Engineer: A phenylalanine with a proline beside it marks this site, a largely helical, hydrophobic patch bordered by arginines on a STAS/SEC14 domain-containing protein from Maritimibacter.

The target sequence is: MSYSIRIHPDRRIAVFHFSGVLNPQVGKQAFLDYIRMPDFDPHFAMLTDARQLNGVEASFPEIVSGVMKVMRNLRQFDQPVRSVILVNSEKPFVVARLLDQVLERASKIRIHIAREEHEALALVGCSDTDFARLANAA

The starting minibinder, 75 residues long, is: DDDDEEIELIILFVEFILLAIDIALLIFILNNNDEFNSGEEKRKKRKEAIKETIKDIIKLIKIFIEFYKEWKEED

Folding the sequences together gives this model.
Amino acid sequence: MSYSIRIHPDRRIAVFHFSGVLNPQVGKQAFLDYIRMPDFDPHFAMLTDARQLNGVEASFPEIVSGVMKVMRNLRQFDQPVRSVILVNSEKPFVVARLLDQVLERASKIRIHIAREEHEALALVGCSDTDFARLANAA
Amino acid sequence: DDDDEEIELIILFVEFILLAIDIALLIFILNNNDEFNSGEEKRKKRKEAIKETIKDIIKLIKIFIEFYKEWKEED
């Protein structure tokens, strides 16, 4: 289980990569790590590559619990912000839909789910690049 | 205002309970449209979905109670 986070201030986005088996504790930890980063800006769009996940272990109550545990941190997002999640399989898609429903009610984070790389990049204004370049940018 | 925040938390909790019910209804609809399963298997799946929904609601109640207690202690 691993994740990485890279902020691109020039593009006003934050890019997440997840691999292995995702659960709500890993998701919560990634979020907390993100908001602690020096370049963190709550107005930056978020872009997540979830295509490398081997599994997702999250029930609806577990997602609710994870979101509620970070409710105070979610208040830092004081204006609507787009969070795009790129998936290539059914289970991560279903979990992302559940997370979307929970976050819509508990925060100003607005999740959009994409099934193709070009779609995800377009939603955050990055059609001129790809995830591989965003992960390796210097 | 503290009173407004408590009302918002209660509304949020009710919305999560309603969402759990909506998810169960979606599962019922998808199960009813499944052409691979017999009527007996569809009934078994509906009974299991009801049990899981009840379990989820109980978990949500516990989550809210713990969160509300922590919320009150911080204020």

How do they meet?

Analyst: Every structure and binding outcome here is a computed prediction, not a measurement. On binder helix 1, L19, A20 and I23 gather around that phenylalanine, target F60, while L12, E15, F16 and L19 lie against target R105. On helix 2, D56, K59, L60 and I63 surround target P61, F67 covers target M68 and M71, and E74 forms a salt bridge with target R72.

Engineer: What does I23V/L60D do to the binder?

Analyst: Predicted binding is greatly reduced. Binder I23 contacts target F60 and L98, and binder L60 sits against target F60, P61 and V64. The variant has no reliable placement, plausibly because aspartate brings a charge into that nonpolar cluster, though the shorter valine may contribute.

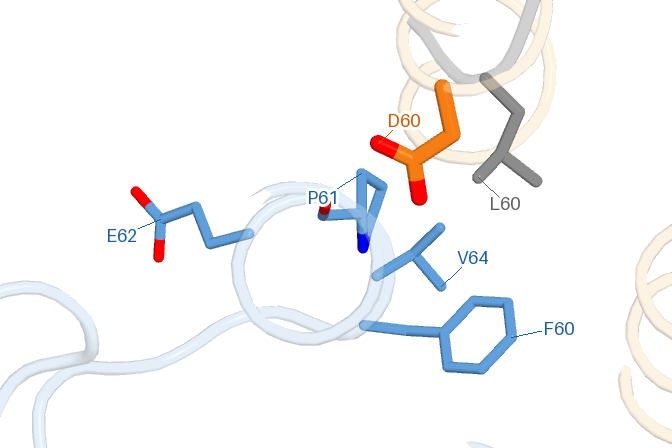
L60D, laid onto the earlier design's pose near target F60, P61 and V64, with the old side chain gray, the new one orange and target residues blue. Each close-up shows one of several predicted models, with close polar atoms joined by dashes; some don't hold up in repeat predictions, and the text doesn't count them.

Engineer: How does D56W/L60V/I63R fare?

Analyst: It ranks far worse than the start. All three original residues touch target P61, and no convincing complex emerges with them replaced. Added bulk, a smaller hydrophobe and a new charge could each spoil the fit around the proline.

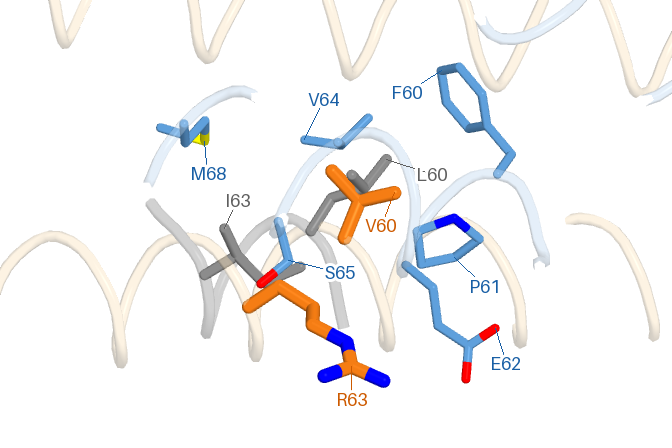
I63R and L60V, with target F60, P61, V64 and S65.

Engineer: And F16Y/Y68F?

Analyst: The pair is predicted to be neutral, so the start remains the current lead. Binder Y16 keeps the ring's contacts with target V64, V102 and R105 and adds a hydrogen bond to the V102 backbone. Binder L19 loses target R105, which might offset that gain. Binder position 68 has no lasting target contact with either ring.

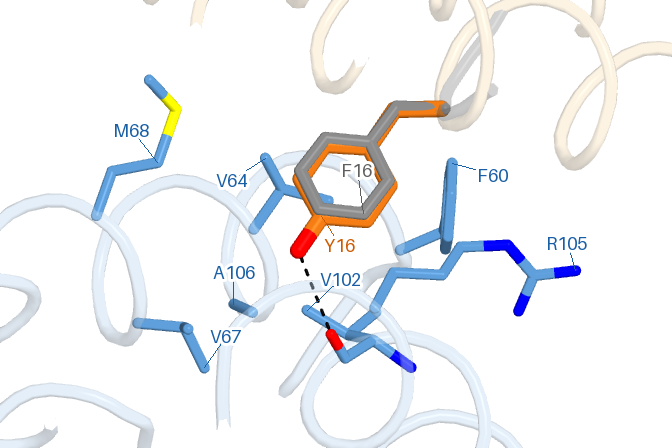
F16Y among target V64, V102 and R105.

Engineer: What about F16W/L19H/E74L?

Analyst: This trial is predicted to be strongly deleterious, and the binder's placement becomes uncertain. Tryptophan may crowd the space by target V64 and V102, histidine puts polarity beside target F60, and leucine cannot form the salt bridge with target R72. Their effects can't be separated.

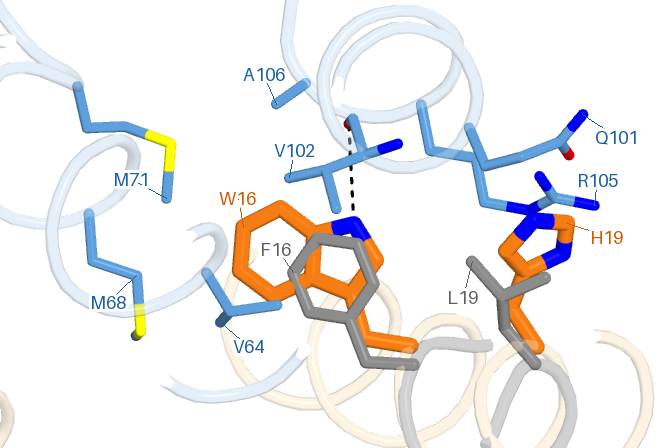
F16W and L19H near target V64, Q101, V102 and R105.

Engineer: What happens with E15G/L19K/W71D?

Analyst: Predicted binding is reduced. Binder G15 only grazes target R105, and K19 keeps target F60 and Q101 but loses R105. D71 gives up the tryptophan's faint contact with target R72. Elsewhere, binder L12 loses target M71 and binder L60 loses target F60, suggesting a general loosening, perhaps helped by glycine's poor fit to a helix.

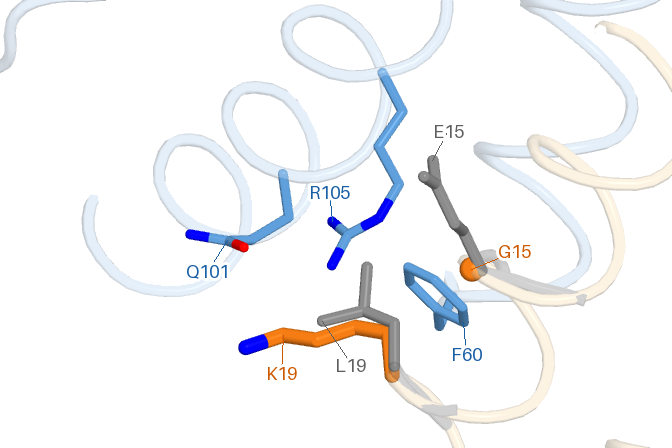
L19K and E15G beside target F60, Q101 and R105.

Engineer: How about L19Q/K59G?

Analyst: It ranks worse. In the current lead, binder L19 spans target F60, Q101 and R105, and K59 rests on target P61; the variant has no dependable pose. Glutamine may cover the phenylalanine less well, and glycine removes a side chain while possibly loosening helix 2.

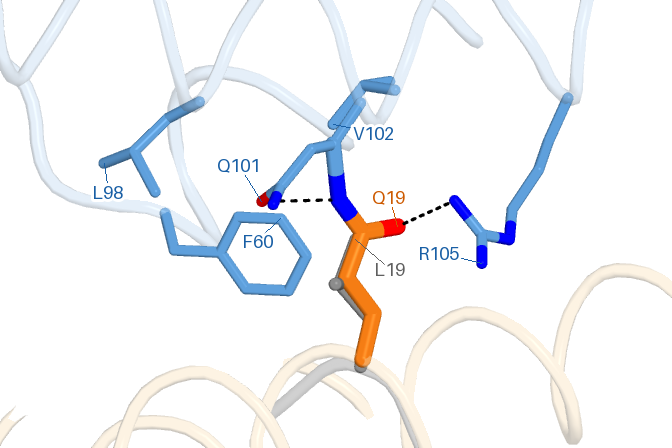
L19Q with target F60, Q101 and R105.

Engineer: And L19Y/I63Y/F67W?

Analyst: These edits are predicted to be deleterious. They enlarge the residues facing target F60, P61 and the methionines M68 and M71 all at once. Crowding is a reasonable guess, but there is no trustworthy pose to check it against.

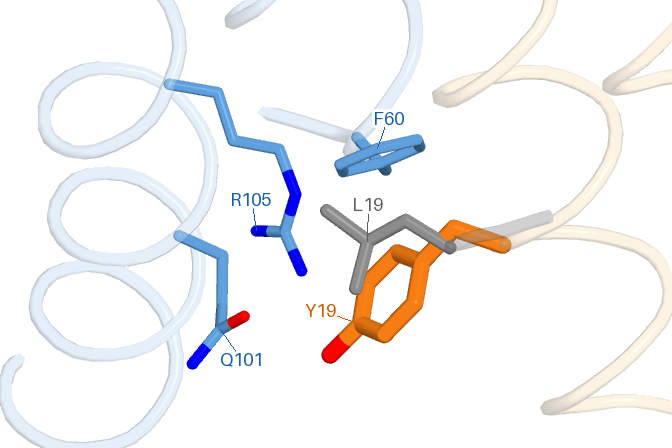
L19Y near target F60, Q101 and R105.

Engineer: What does F16Y/F67Y give?

Analyst: Predicted binding is improved, and this becomes the current lead. Binder Y16 again hydrogen-bonds to the backbone of target V102, and Y67 keeps target M68 and M71, whose flexible, sulfur-bearing side chains suit aromatic rings. Since F16Y with Y68F is neutral, F67Y or the combination may matter, but the contacts at binder position 67 don't show why.

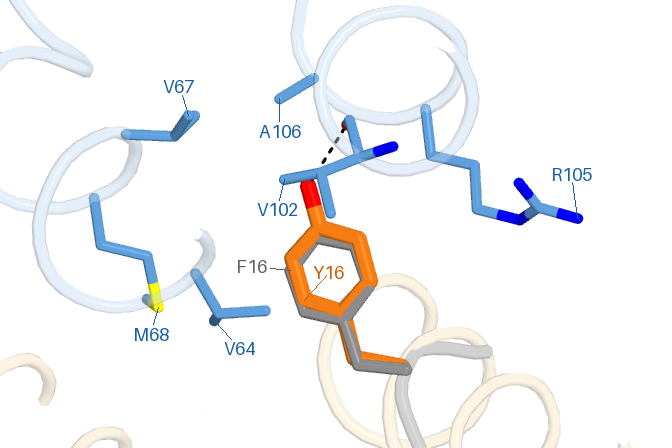
F16Y beside target V64, V102, R105 and A106.

Engineer: What comes of I58K/K59Q?

Analyst: It ranks better, and both edits carry forward. Binder Q59 touches target P61 as the lysine does, and position 58 makes no persistent target contact before or after. The contacts don't explain the gain, though lysine may suit a position outside the interface better than isoleucine.

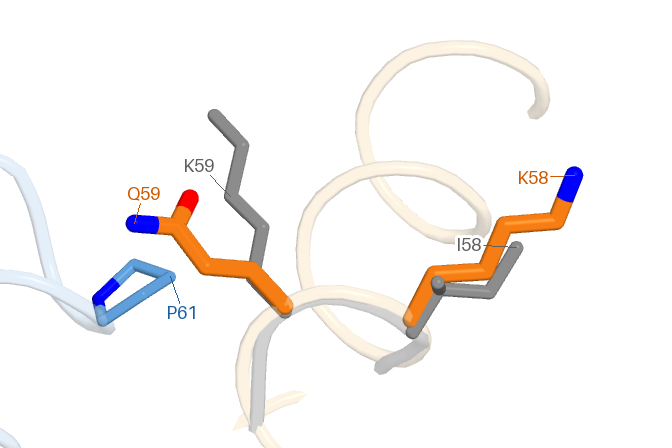
K59Q and I58K, with target P61.

Engineer: How does Y16L/K42Q compare?

Analyst: Predicted binding is reduced. Binder L16 still reaches target V64 and V102, but loses target R105 and the backbone hydrogen bond, while binder L12 picks up target A106. Binder position 42 is off the interface, so losing the tyrosine is the likelier cause.

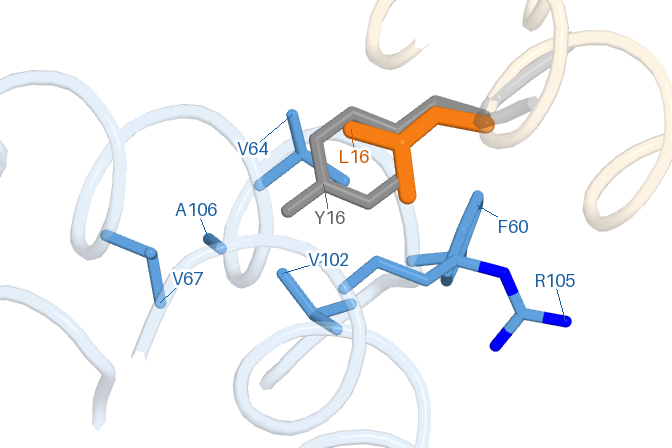
Y16L among target V64, V102, R105 and A106.

Engineer: And E15D/L60Y?

Analyst: That ranks far worse, with no reliable pose. In the current lead, binder E15 only brushes target R105, whereas binder L60 nestles against target F60, P61 and V64. Tyrosine may be too large there, though this trial doesn't isolate it.

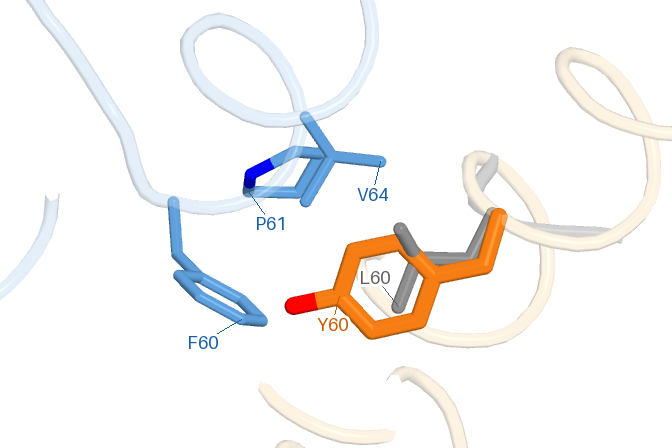
L60Y beside target F60, P61 and V64.

Engineer: What about E5Q/Y16F/I63L?

Analyst: The set is predicted to be deleterious. Binder F16 retains the ring's packing but has no hydroxyl to bond with target V102. Binder L63 keeps target S65 and loses P61, suggesting that side-chain branching matters. Either loss could be responsible; binder position 5 holds no regular contact either way.

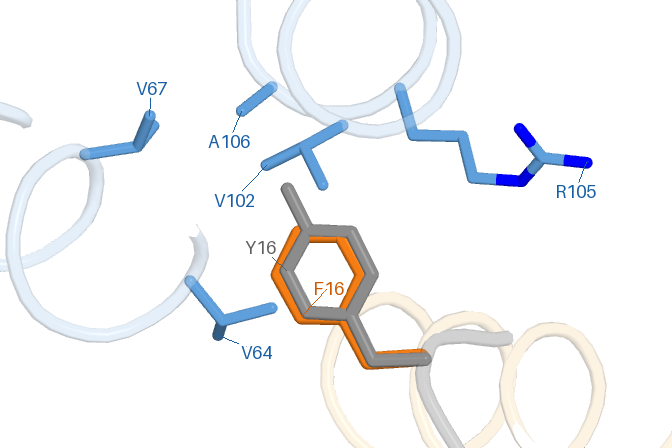
Y16F with target V64, V102 and R105.

Engineer: How does L9V/Y67W do?

Analyst: It ranks worse. Binder W67 still covers target M68 and M71, and V9 settles onto M71, which L9 hardly reaches. Binder E5 and E8 gain salt bridges to target R72 and R75, respectively. However, binder L12 trades target M71 for A106, and I23 loses target L98. The larger ring may shift the binder, and the new contacts apparently don't compensate.

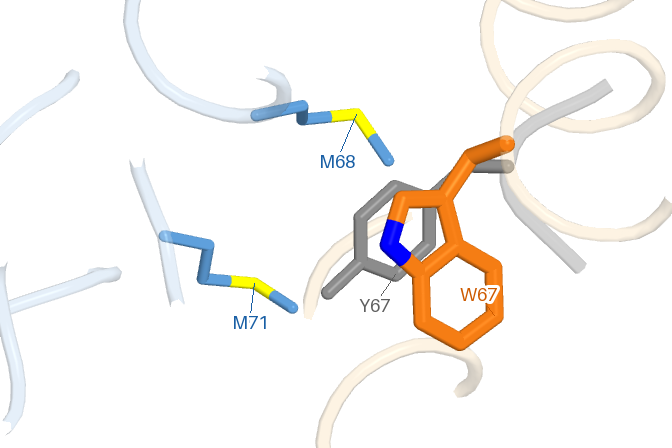
Y67W beside target M68 and M71.

Engineer: What happens with I11K/E15D/T53L?

Analyst: This is predicted to be beneficial and becomes the current lead. Binder D15 lies against target R105, which E15 only skims, and binder I63 gains target M68. An acid suits an arginine neighbor, although no salt bridge is modelled. K11 and L53 stay out of steady contact but might help the binder's own fold, so no single edit gets the credit.

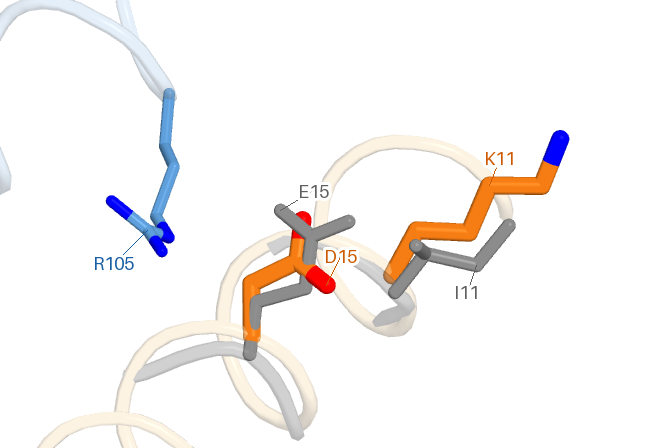
E15D and I11K, with target R105.

Engineer: And L12E/Q59R?

Analyst: Predicted binding is sharply reduced, and no credible pose remains. Binder L12 spans target M71, R105 and A106, while Q59 meets target P61. Despite the nearby arginine, position 12 probably needs nonpolar packing more than a negative charge, though R59 may share the blame.

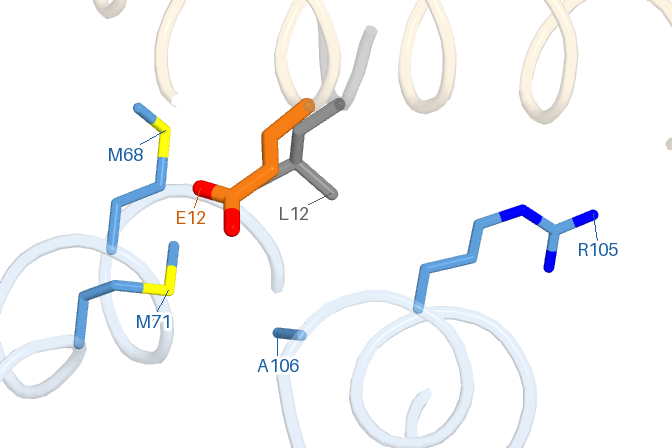
L12E near target M71, R105 and A106.

Engineer: What does A20L/Q59A do?

Analyst: Predicted binding is essentially unchanged, and neither edit is kept. Binder L20 touches target F60 as alanine does, and A59 still meets target P61. Both positions seem to allow some variation in size.

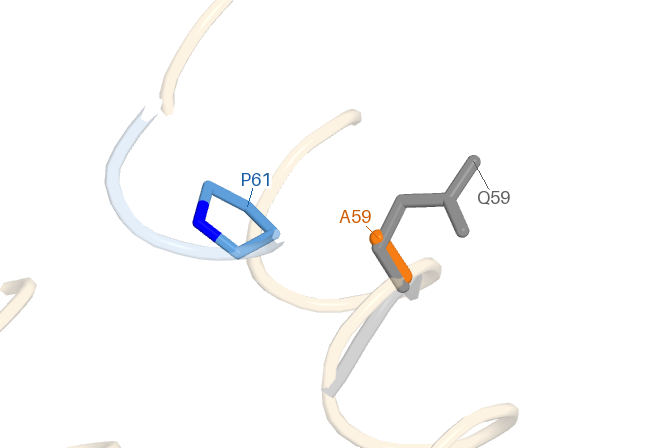
Q59A beside target P61.

Engineer: How about F64V/E74W?

Analyst: It ranks far worse. Valine at binder position 64 still touches target M68, but W74 loses the salt bridge to target R72 and finds no stable contact in its place. The lost charge pair is a plausible cause, and removing the phenylalanine's bulk could also weaken packing.

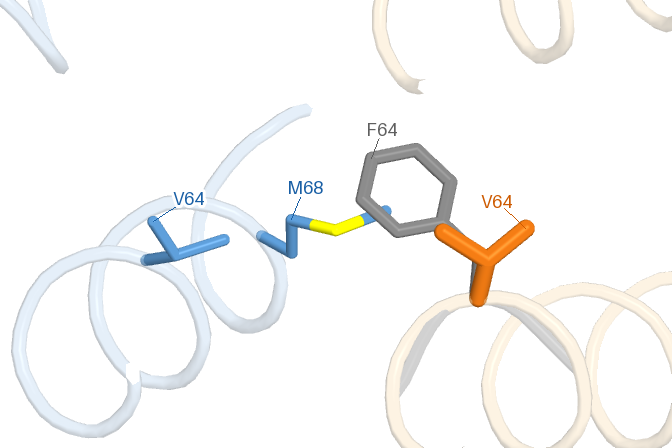
Binder F64V, with target V64 and M68.

Engineer: And I27V/K44E/K45L?

Analyst: The trial is predicted to be neutral, so the current lead stands. None of these binder positions consistently touches the target, before or after. Binder I63 loses target M68 at no evident cost.

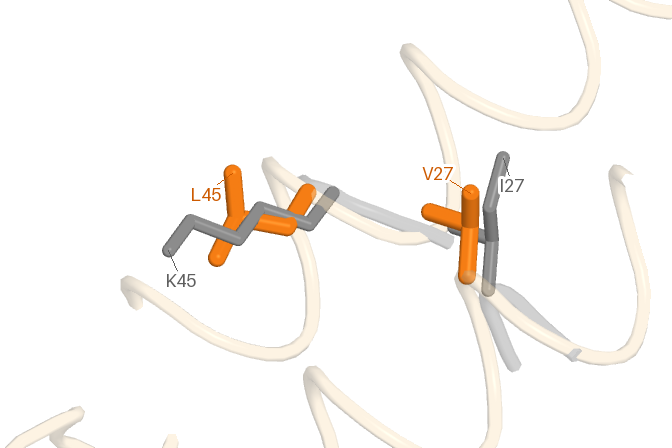
I27V and K45L, with no target residue close enough to be drawn.

Engineer: Which design ranks best overall?

Analyst: The one carrying I11K/E15D/F16Y/T53L/I58K/K59Q/F67Y. It ranks far better than the start, and its interface is predicted with confidence.

Its sequence is: DDDDEEIELIKLFVDYILLAIDIALLIFILNNNDEFNSGEEKRKKRKEAIKELIKDIKQLIKIFIEYYKEWKEED

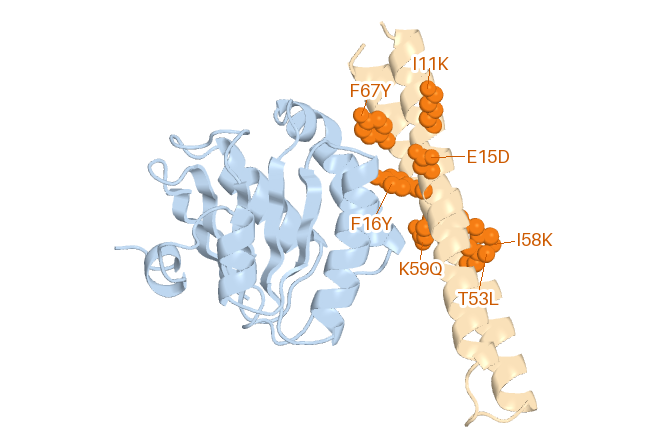
The whole final complex, with the target pale blue, the binder pale orange and side chains that differ from the start as orange spheres.

Engineer: What does this target want from a binder?

Analyst: The predictions favor a closely fitted hydrophobic face. Binder L19, A20, I23 and L60 surround target F60, binder I63 covers target P61, S65 and M68, and binder L12 spans target M71, R105 and A106. Tyrosine is favored at binder position 16, where it both packs and bonds to the target V102 backbone, and at 67, over the target methionines alongside binder F64. At the edges, the preferred design sets acids against arginines: binder D15 at target R105, and binder E74 at target R72. Binder positions 20 and 59 look more forgiving.

The predictions argue against charged or polar replacements for the binder leucines at 12, 19 and 60, resizing 60, tryptophan at 16 or 67, and giving up the acid at 74. Every trial combines edits, so each of these preferences is an inference.